Engineer: The target is a TIR domain-containing protein from the mimosoid clade.

Target sequence: MPSLSNSTFAWTYDVFLNFRGDDTRHRFTSYLYDALSRTGSHVFMDDSAIERGEDISASLLHAIQRSRIAIIVFSEDYASSRWCLDELLQIMECRRIQAQVVVPVFYNVSPSDVRHQRGNYGEAMKQHEQSLGRGSDLVLRWRQALKAAANLAGLINEASD

Starting minibinder: QDYLRLFRLMMIIVRFVNNGPPEYEGYYDFDGDRLFVFKFFDPDDNEYRIYIFNLDTGSIREIRVDADDFDEDDIFDFIDDDDDDDDDDDDR

Predicted starting complex, target first:
């Protein structure tokens, strides 16, 4: 009876990909998905990971919670997406509760800009404050999650100019 | 256990993202456990980001080291250290 205890996990996916579709879907993230899938890995990559203005669905939350590895692809405009940030909150909570492996990938962004919300990340967070109000608990949680994720040992990918 | 599968997934991810092997890659025997260690240089903070995978338990540690303080000959000192010099990590 697996439903009796949440401490007995059955992983559904090997990898969950958290990414800004407009930035990376047709390039980096799609190629990463292919590379993992060719090894027989079960990878969750929502083709409709376009911001929709809806709450995270139960099936998406399940995918986050039941993935062995969550990969966060921090890209130029990642923080402008509320859906990416909401997924990030869930990923960081799963890491805390169930020892899920989280791997940030800094795709053409510096870890420092993510950690300290500088550049595009700073501008995105200011815009969220304007939309949701200064002192918004949600925006504060997003900022904390960005900092925490950027402090993990992550992988840096710099495309040549 | 699933440790071998997790390790293989991590190797695929690392090599894909880094477009090749990481800057440093080494296997270590530490107290009977096999460790896989690799690192990345963060030029913004002048730090190495060290990723330590224990192949026998499946655990993963992440360590940040000031590049001015890093010495590859002392890698076991970093592995054995509990990394309590940073305010972010102190939750005991």
């Amino acid at each position: 009876m697996p439903s009796l205890s949440n401490s007995t996990f059955a992983w559904t996916y090997d990898v969950f990909l958290n990414f800004r579709g407009d930035d990376t879907r047709h390039r980096f993230t799609s190629y990463l998905y292919d590379a993992l899938s060719r090894t027989g890995s079960h990878v969750f990559m929502d083709d409709s990971a376009i911001e929709r203005g809806e709450d995270i669905s139960a099936s998406l939350l399940h995918a986050i919670q039941r993935s062995r590895i969550a990969i966060i692809v921090f890209s130029e405009d990642y923080a402008s997406s509320r859906w990416c940030l909401d997924e990030l909150l869930q990923i960081m909570e799963c890491r805390r509760i169930q020892a899920q492996v989280v791997v940030p990938v800094f795709y053409n962004v510096s870890p420092s800009d993510v950690r300290h919300q500088r550049g595009n990340y700073g501008e995105a967070m200011k815009q969220h404050e304007q939309s949701l109000g200064r002192g918004s608990d949600l925006v504060l949680r997003w900022r904390q999650a960005l900092k925490a994720a950027a402090n993990l040992a992550g992988l840096i990918n710099e495309a040549s100019d | 256990q699933d440790y071998l599968r997790l390790f293989r997934l991590m190797m695929i991810i690392v090599r894909f993202v880094n477009n090749g092997p990481p800057e440093y890659e080494g296997y270590y025997d530490f107290d009977g456990d096999r460790l896989f260690v690799f690192k990345f240089f963060d030029p913004d903070d002048n730090e190495y980001r060290i990723y330590i995978f224990n192949l026998d338990t499946g655990s993963i540690r992440e360590i940040r080291v000031d590049a001015d303080d890093f010495d590859e000959d002392d890698i076991f000192d970093f592995i054995d250290d509990d990394d309590d010099d940073d305010d972010d990590d102190d939750d005991r």

The structures and effects discussed here are computed predictions, and real binding may differ.

Is V17D+N18W+I60M predicted to bind less well than the starting design? Binder Val17 rests on target Val105 and Leu155 and hydrogen-bonds to Asn157's backbone. Binder Asn18 grazes target Ile156, and binder Ile60 meets target Val101.

Analyst: Yes, weaker binding is predicted, and the variant has no reliable pose. Burying a charged aspartate among nonpolar side chains is a plausible cause, though the substitutions can't be separated.

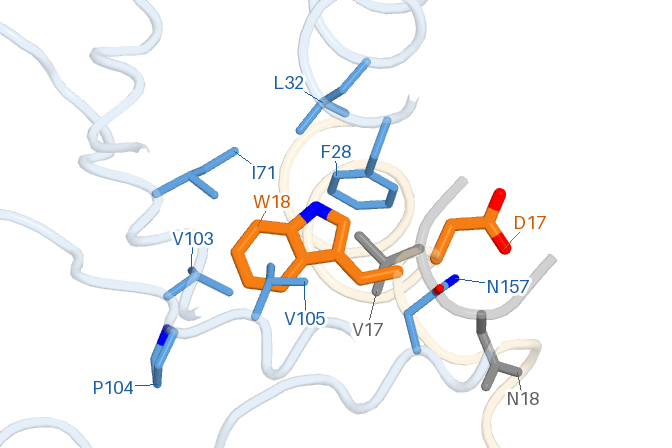
V17D+N18W overlaid on the earlier pose near target Val105 and Asn157, with old side chains gray, new ones orange and target residues blue. The close-ups each come from a single predicted structure, whose polar contacts are dashed; the text counts only contacts that most of the models share.

Engineer: What does D44R do to the strength of the complex? This binder loop aspartate hydrogen-bonds to target Ser110 and touches Ser112.

Analyst: It is predicted to strengthen it, and becomes the baseline. Arg44 forms a salt bridge with target Glu158, so a long, positive side chain probably suits this spot.

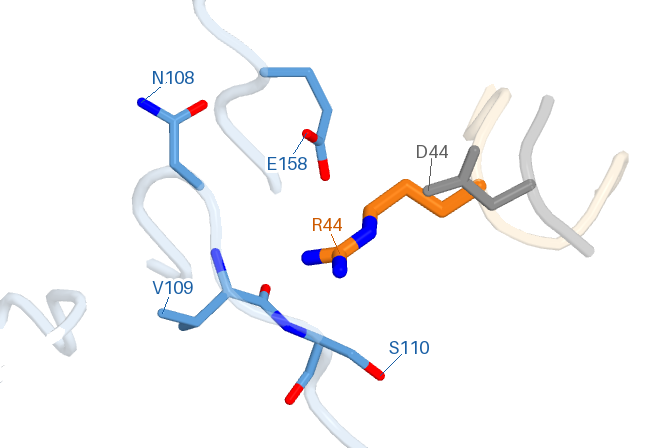
D44R near target Ser110 and Glu158, with the old binder overlaid on the new pose.

Engineer: Say whether L9I+I12T+G58S hurts or helps. On the binder's first helix, Leu9 contacts target Asp14 and Ile69, and Ile12 contacts target Leu36 and Thr39. Binder Gly58 has no steady partner.

Analyst: Neither, by prediction, so the baseline stays. Ile9 keeps the same partners, Thr12 meets target Ala35 and Leu36, and Ser58 hydrogen-bonds to target Ala99's backbone. The pose shifts and Arg44 loses its salt bridge, so gains and losses may cancel.

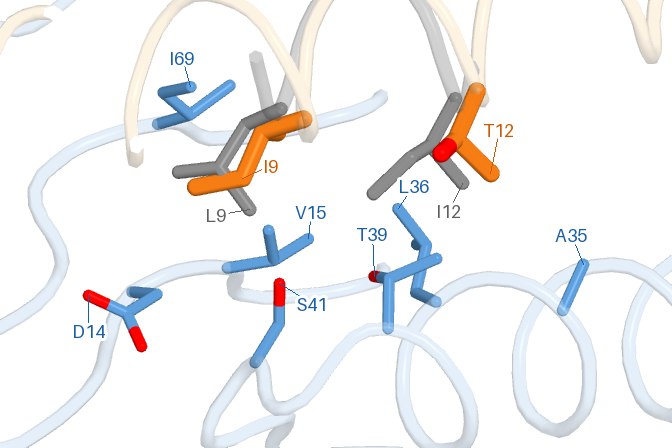
L9I+I12T beside target Asp14, Leu36 and Ile69.

Engineer: Is L9I+P43E worth pursuing for binding? Binder Leu9 lies against target Asp14 and Ile69, while Pro43, in a binder loop, makes no lasting contact.

Analyst: No, it is expected to bind worse. Ile9 adds target Val15 and Glu43 finds no partner, while binder Met10 and Val17 lose target Ile69 and Val105, respectively. Isoleucine's branching near the backbone may unsettle the helix, or the loop may miss its rigid proline.

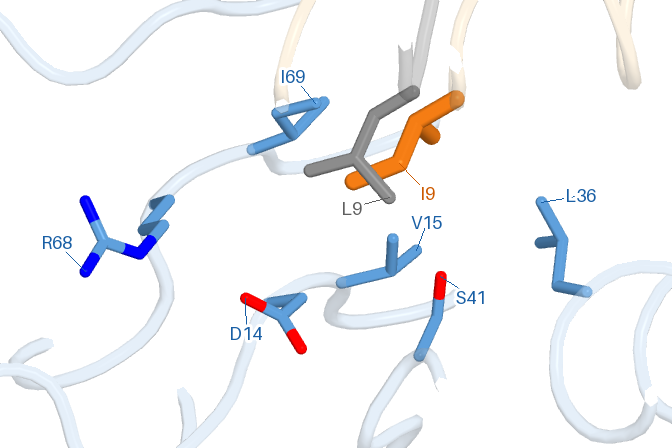
L9I beside target Asp14, Val15 and Ile69.

Engineer: Classify F16I+N19G+Y51M for predicted affinity: enhancing, neutral or detrimental? Binder Phe16 sits against target Phe28, Tyr31, Leu32 and Ala35, and binder Asn19 brushes target Asn157. Tyr51, on the binder's third strand, touches target Leu155 and hydrogen-bonds to Gly154's backbone.

Analyst: Enhancing, as modelled, and this is the new baseline. Ile16 trades target Phe28 for Leu36, and binder Val17 picks up Phe28. Met51 lies on target Ala153 and Leu155, while Gly19 has no steady contact. Slimmer nonpolar side chains may fit better than rings, but the credit is shared.

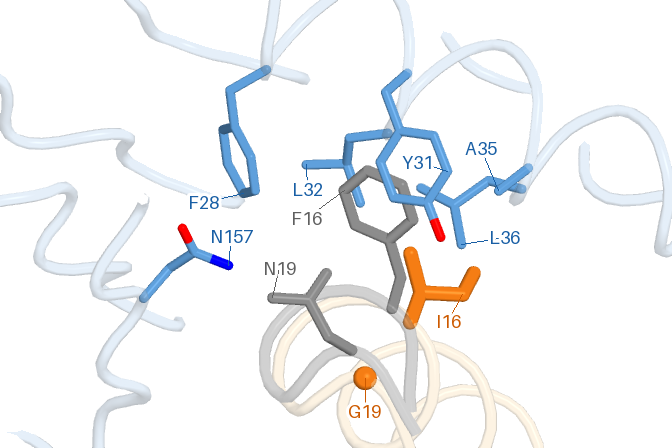
F16I+N19G near target Phe28, Leu36 and Asn157.

Engineer: Would V14Y+D91S hurt how the binder sticks? Its helical Val14 touches target Leu155, and its tail residue Asp91 has no steady partner.

Analyst: Yes, it's predicted to hurt badly. Tyr14 still meets Leu155, but binder Asp42 loses target Ile156 and Arg44 loses a hydrogen bond to target Asn108. Since Ser91 stays clear of the target, I suspect the bulky ring.

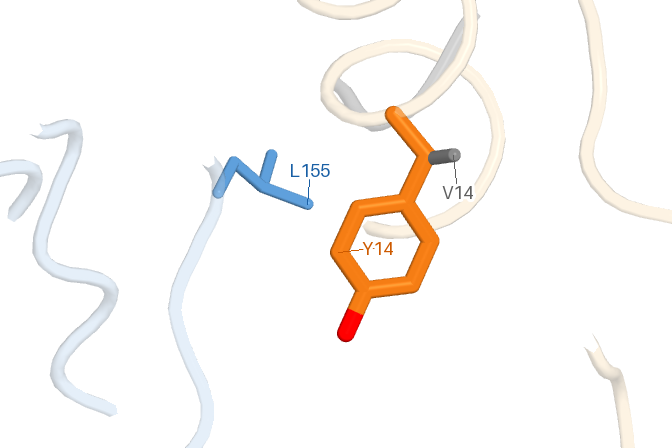
V14Y beside target Leu155.

Engineer: Is I60L+R61S expected to bind less well than the baseline? Both sit on the binder's fourth strand and skim target Ala153, with Ile60 also skimming target Val101.

Analyst: No, better binding is predicted, and both are carried forward. Leu60 settles against Ala153, while Ser61 remains marginal. Leucine's shape may reach that small nonpolar residue better, though its effect isn't isolated.

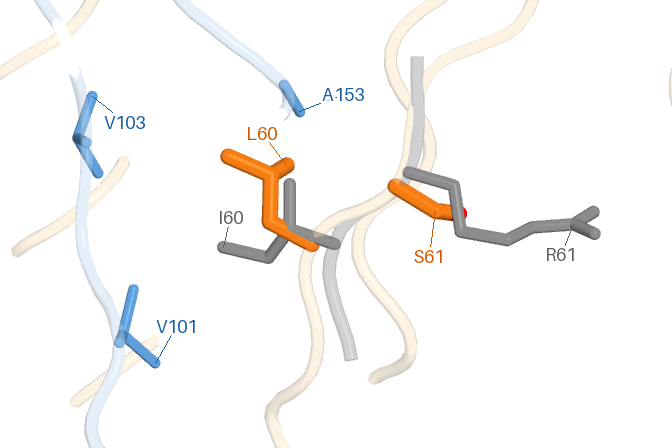
I60L+R61S near target Val101 and Ala153.

Engineer: What does L9I+R92N do to the complex? Binder Leu9 now touches target Asp14, Val15, Arg68 and Ile69. The binder's terminal Arg92 has no stable contact.

Analyst: It weakens it, in the prediction. Ile9 loses Val15 and Arg68, and Asn92 gains nothing. Leucine seems the better fit, although L9I was tolerated alongside I12T+G58S.

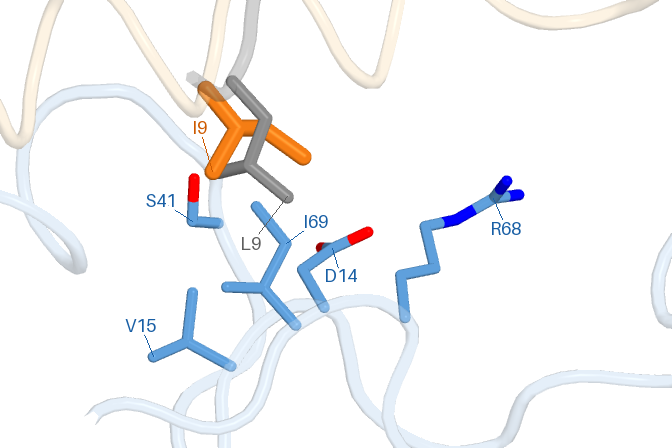
L9I near target Val15, Arg68 and Ile69.

Engineer: Does Y3V+R44D+R92D hurt or help? Binder Arg44 touches target Ser110 and pairs with Glu158, while binder Tyr3 and Arg92 lack steady partners.

Analyst: It is expected to hurt. Asp44 puts a negative charge near target Glu158, and the other new residues stay off the interface. Swapping attraction for repulsion is the likely cause, consistent with D44R.

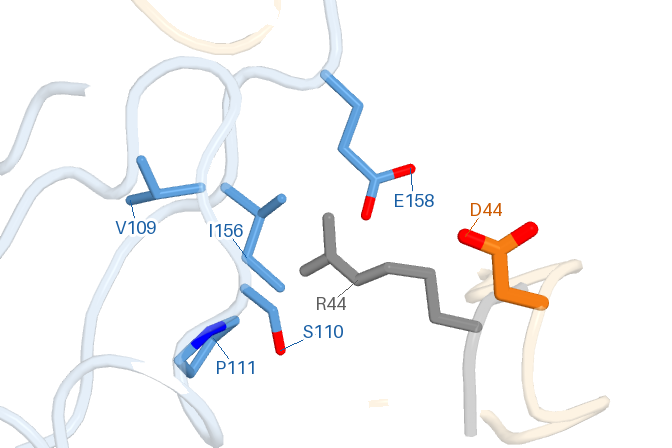
R44D near target Ser110 and Glu158.

Engineer: Is E62F worth pursuing? Glu62, on the binder's fourth strand, rests on target Ala153.

Analyst: No, its predicted binding is worse. Phe62 spreads over target Ala153, Gly154 and Leu155, but binder Arg5 and Leu9 come off target Arg68. The ring may gain local contact at the expense of the helix's seating.

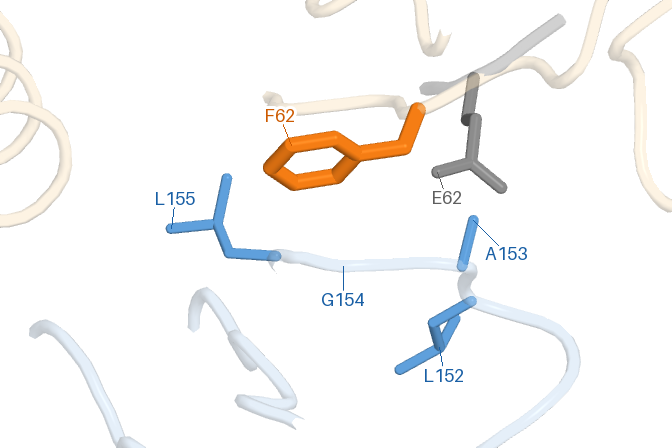
E62F beside target Ala153, Gly154 and Leu155.

Engineer: How would you classify R44Q+M51D? Binder Arg44 meets target Ser110 and Glu158, and binder Met51 meets target Ala153.

Analyst: Strongly detrimental to computed affinity. The pose shifts, Gln44 has no steady partner, and Asp51 only grazes target Leu155. Losing the salt bridge and putting charge against a nonpolar patch could both contribute.

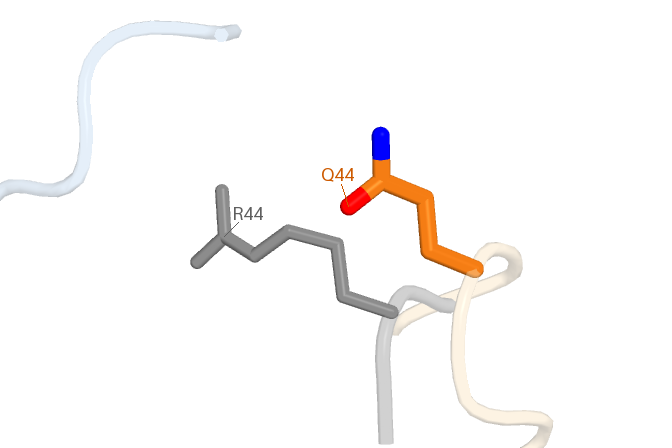
R44Q, with the old binder overlaid on the new pose and no target residue near enough to draw.

Engineer: Would V14I+D89N hurt predicted binding? Binder Val14 contacts target Leu155, and Asp89 in the binder's tail has no regular contact.

Analyst: No, it's predicted to help, and it becomes the baseline. Ile14 keeps Leu155, Asn89 stays free, and binder Arg64 gains a hydrogen bond to target Asn151. A little extra bulk may fill space where tyrosine seemed too large, though the tail change could also matter.

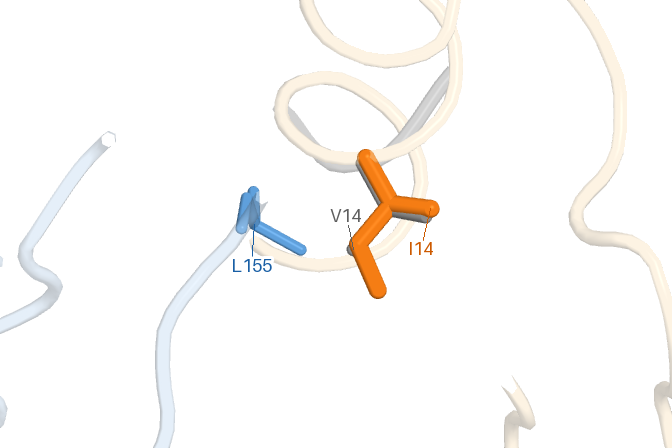
V14I against target Leu155.

Engineer: Is weaker binding expected from M51Y+G58S? Binder Met51 covers target Ala153, Gly154 and Leu155, and binder Gly58 brushes target Val101.

Analyst: Yes, much weaker binding is predicted. Tyr51 keeps only Leu155, and Ser58 presses on Val101. The pose shifts, with binder Met10 leaving target Ile69. Flexible methionine may follow this loop better than a ring, but the serine could share the blame.

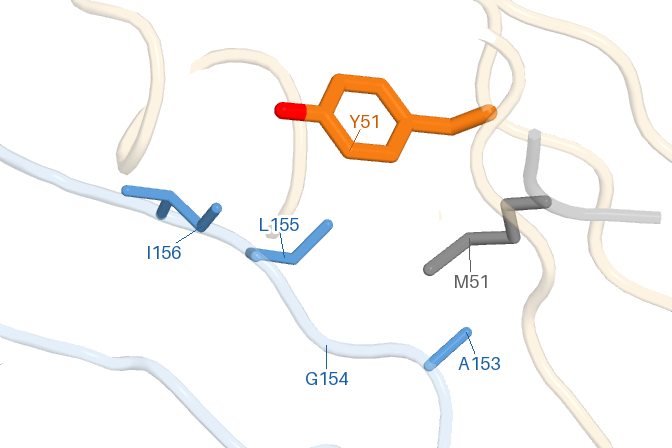
M51Y beside target Ala153, Gly154 and Leu155.

Engineer: What does N18Y+G58S do to the complex? Binder Asn18, late in the first helix, has no steady contact, and Gly58 lightly touches target Val101.

Analyst: It is predicted to weaken it greatly. Tyr18 reaches target Leu155, and Ser58 touches target Val101 and hydrogen-bonds to Ala99's backbone. Binder Leu6, Leu9 and Met10 lose contacts, so the new ones may pull the helix out of place. The pose has moved in each G58S variant, though once without a penalty.

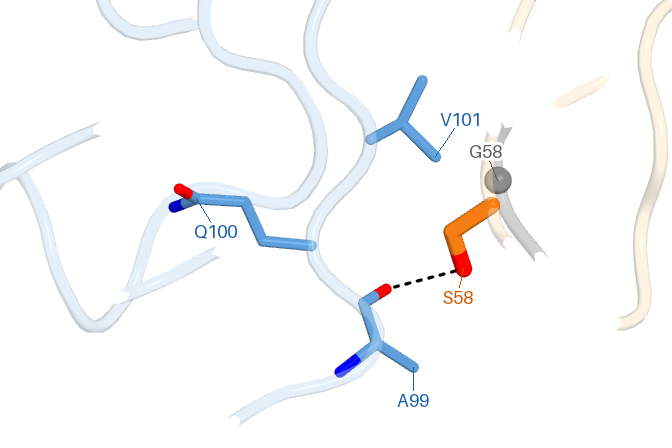
G58S near target Ala99 and Val101, with the old binder overlaid on the new pose.

Engineer: Say whether L60K+S61M+R64A hurts or helps. Binder Leu60 rests on target Ala153, which Ser61 skims. Binder Arg64 hydrogen-bonds to target Asn151, close to the like-charged Arg115.

Analyst: It hurts considerably, as modelled. Lys60 moves to target Val101 and hydrogen-bonds to Val102's backbone, while Met61 and Ala64 have no steady partners. Lost nonpolar packing and the missing Asn151 bond may outweigh any relief from repulsion.

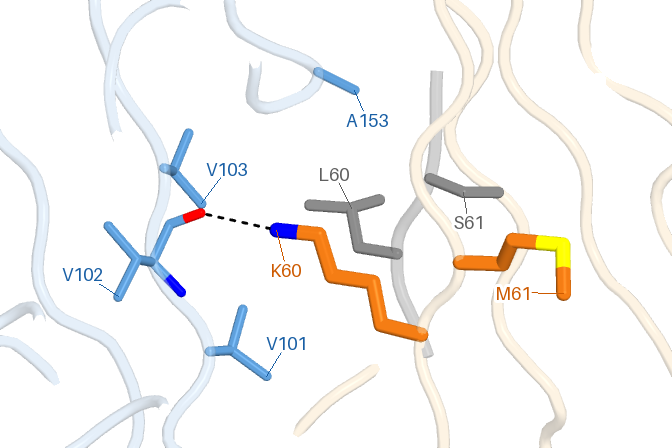
L60K+S61M near target Val101, Val102 and Ala153.

Engineer: Is N18Y+D82I worth pursuing? Neither Asn18 nor the tail's Asp82 holds a steady contact with the target.

Analyst: No, it is expected to bind far worse. Tyr18 meets target Leu155 and hydrogen-bonds to Ile156's backbone, while Ile82 stays free. The pose shifts, and binder Phe40 and Asp42 lose Leu155 and Ile156, respectively. Each variant with a ring at 18 has fared poorly, which suggests crowding.

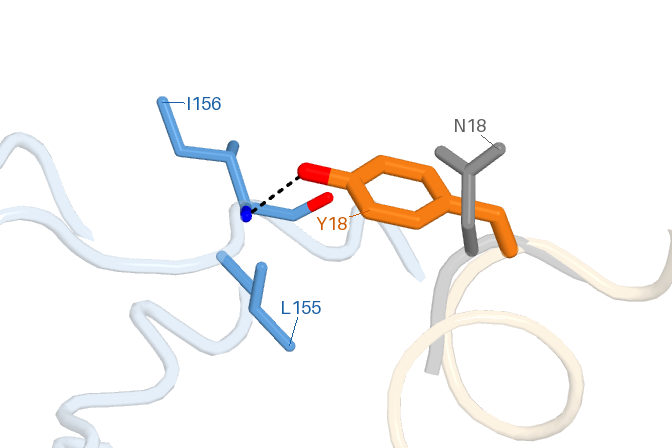
N18Y beside target Leu155 and Ile156.

Engineer: Classify I16G. Binder Ile16 nestles against Tyr31, Leu32, Ala35 and Leu36 on a target helix.

Analyst: Severely detrimental to predicted affinity. Gly16 only grazes target Phe28, Tyr31 and Leu32. Removing the side chain probably leaves this hydrophobic patch unfilled, and glycine may also loosen the binder's helix.

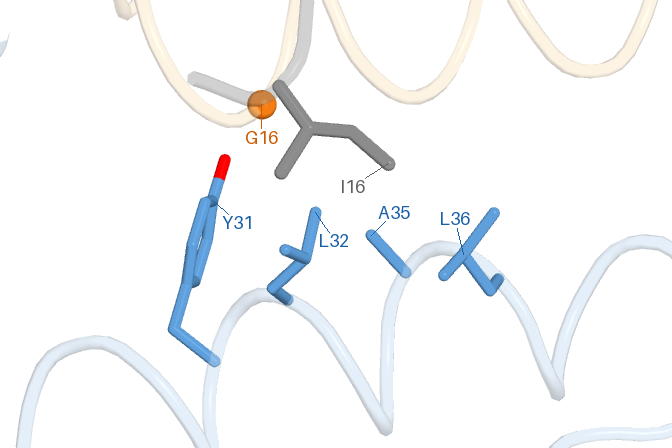
I16G opposite target Tyr31, Leu32, Ala35 and Leu36.

Engineer: Would I12T+I16F hurt modelled binding? Binder Ile12 touches target Thr39, and Ile16 covers the target patch from Tyr31 to Leu36.

Analyst: Yes, a large loss is predicted. Thr12 moves to target Leu36, Phe16 swaps Leu36 for Phe28, and binder Leu9 loses target Arg68. Since I12T appeared earlier in a neutral variant, the ring is the likelier cause, though that isn't proven.

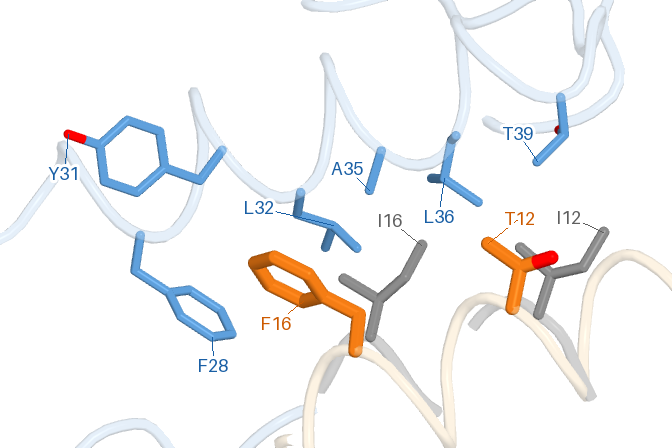
I12T+I16F near target Phe28, Leu36 and Thr39.

Engineer: Which design comes out best overall?

Analyst: The one carrying V14I+F16I+N19G+D44R+Y51M+I60L+R61S+D89N. It is predicted to bind far better than the start, with a confidently modelled interface.

Final sequence: QDYLRLFRLMMIIIRIVNGGPPEYEGYYDFDGDRLFVFKFFDPRDNEYRIMIFNLDTGSLSEIRVDADDFDEDDIFDFIDDDDDDDDDNDDR

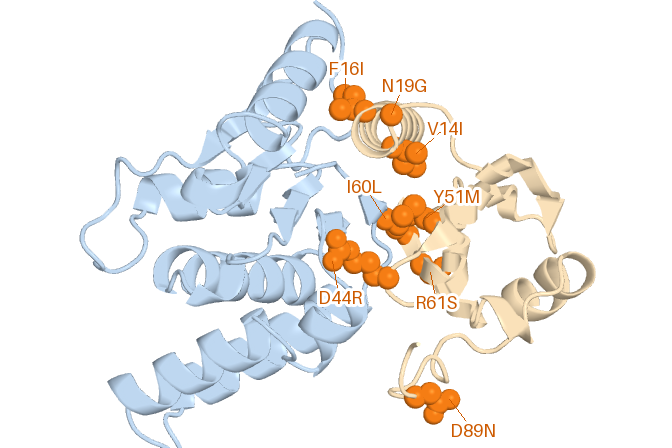
The final complex, with the target pale blue, the binder pale orange and side chains that differ from the start as orange spheres.

Engineer: What does this target want from a binder?

Analyst: The predictions favor a helix with medium-sized nonpolar side chains. Binder Leu6, Leu9, Met10 and Ile13 gather around target Ile69, Ile16 covers the target helix near Leu32, and Ile14 and Val17 meet target Leu155. On the binder's strands, they favor flexible Met51 and nonpolar Leu60 against target Ala153. Among polar contacts, Arg44 pairing with target Glu158 has the clearest support, and the final design also pairs Arg5 with target Asp14 and Arg64 with target Asn151.

They disfavor glycine at binder position 16, phenylalanine at 62 and losing the positive charge at 44. With less certainty, because those substitutions came in combinations, they argue against rings at 14, 16, 18 and 51, charges at 17, 51 and 60, isoleucine at 9 and serine at 58. Here, a new contact often comes with a worse prediction when existing packing is disturbed.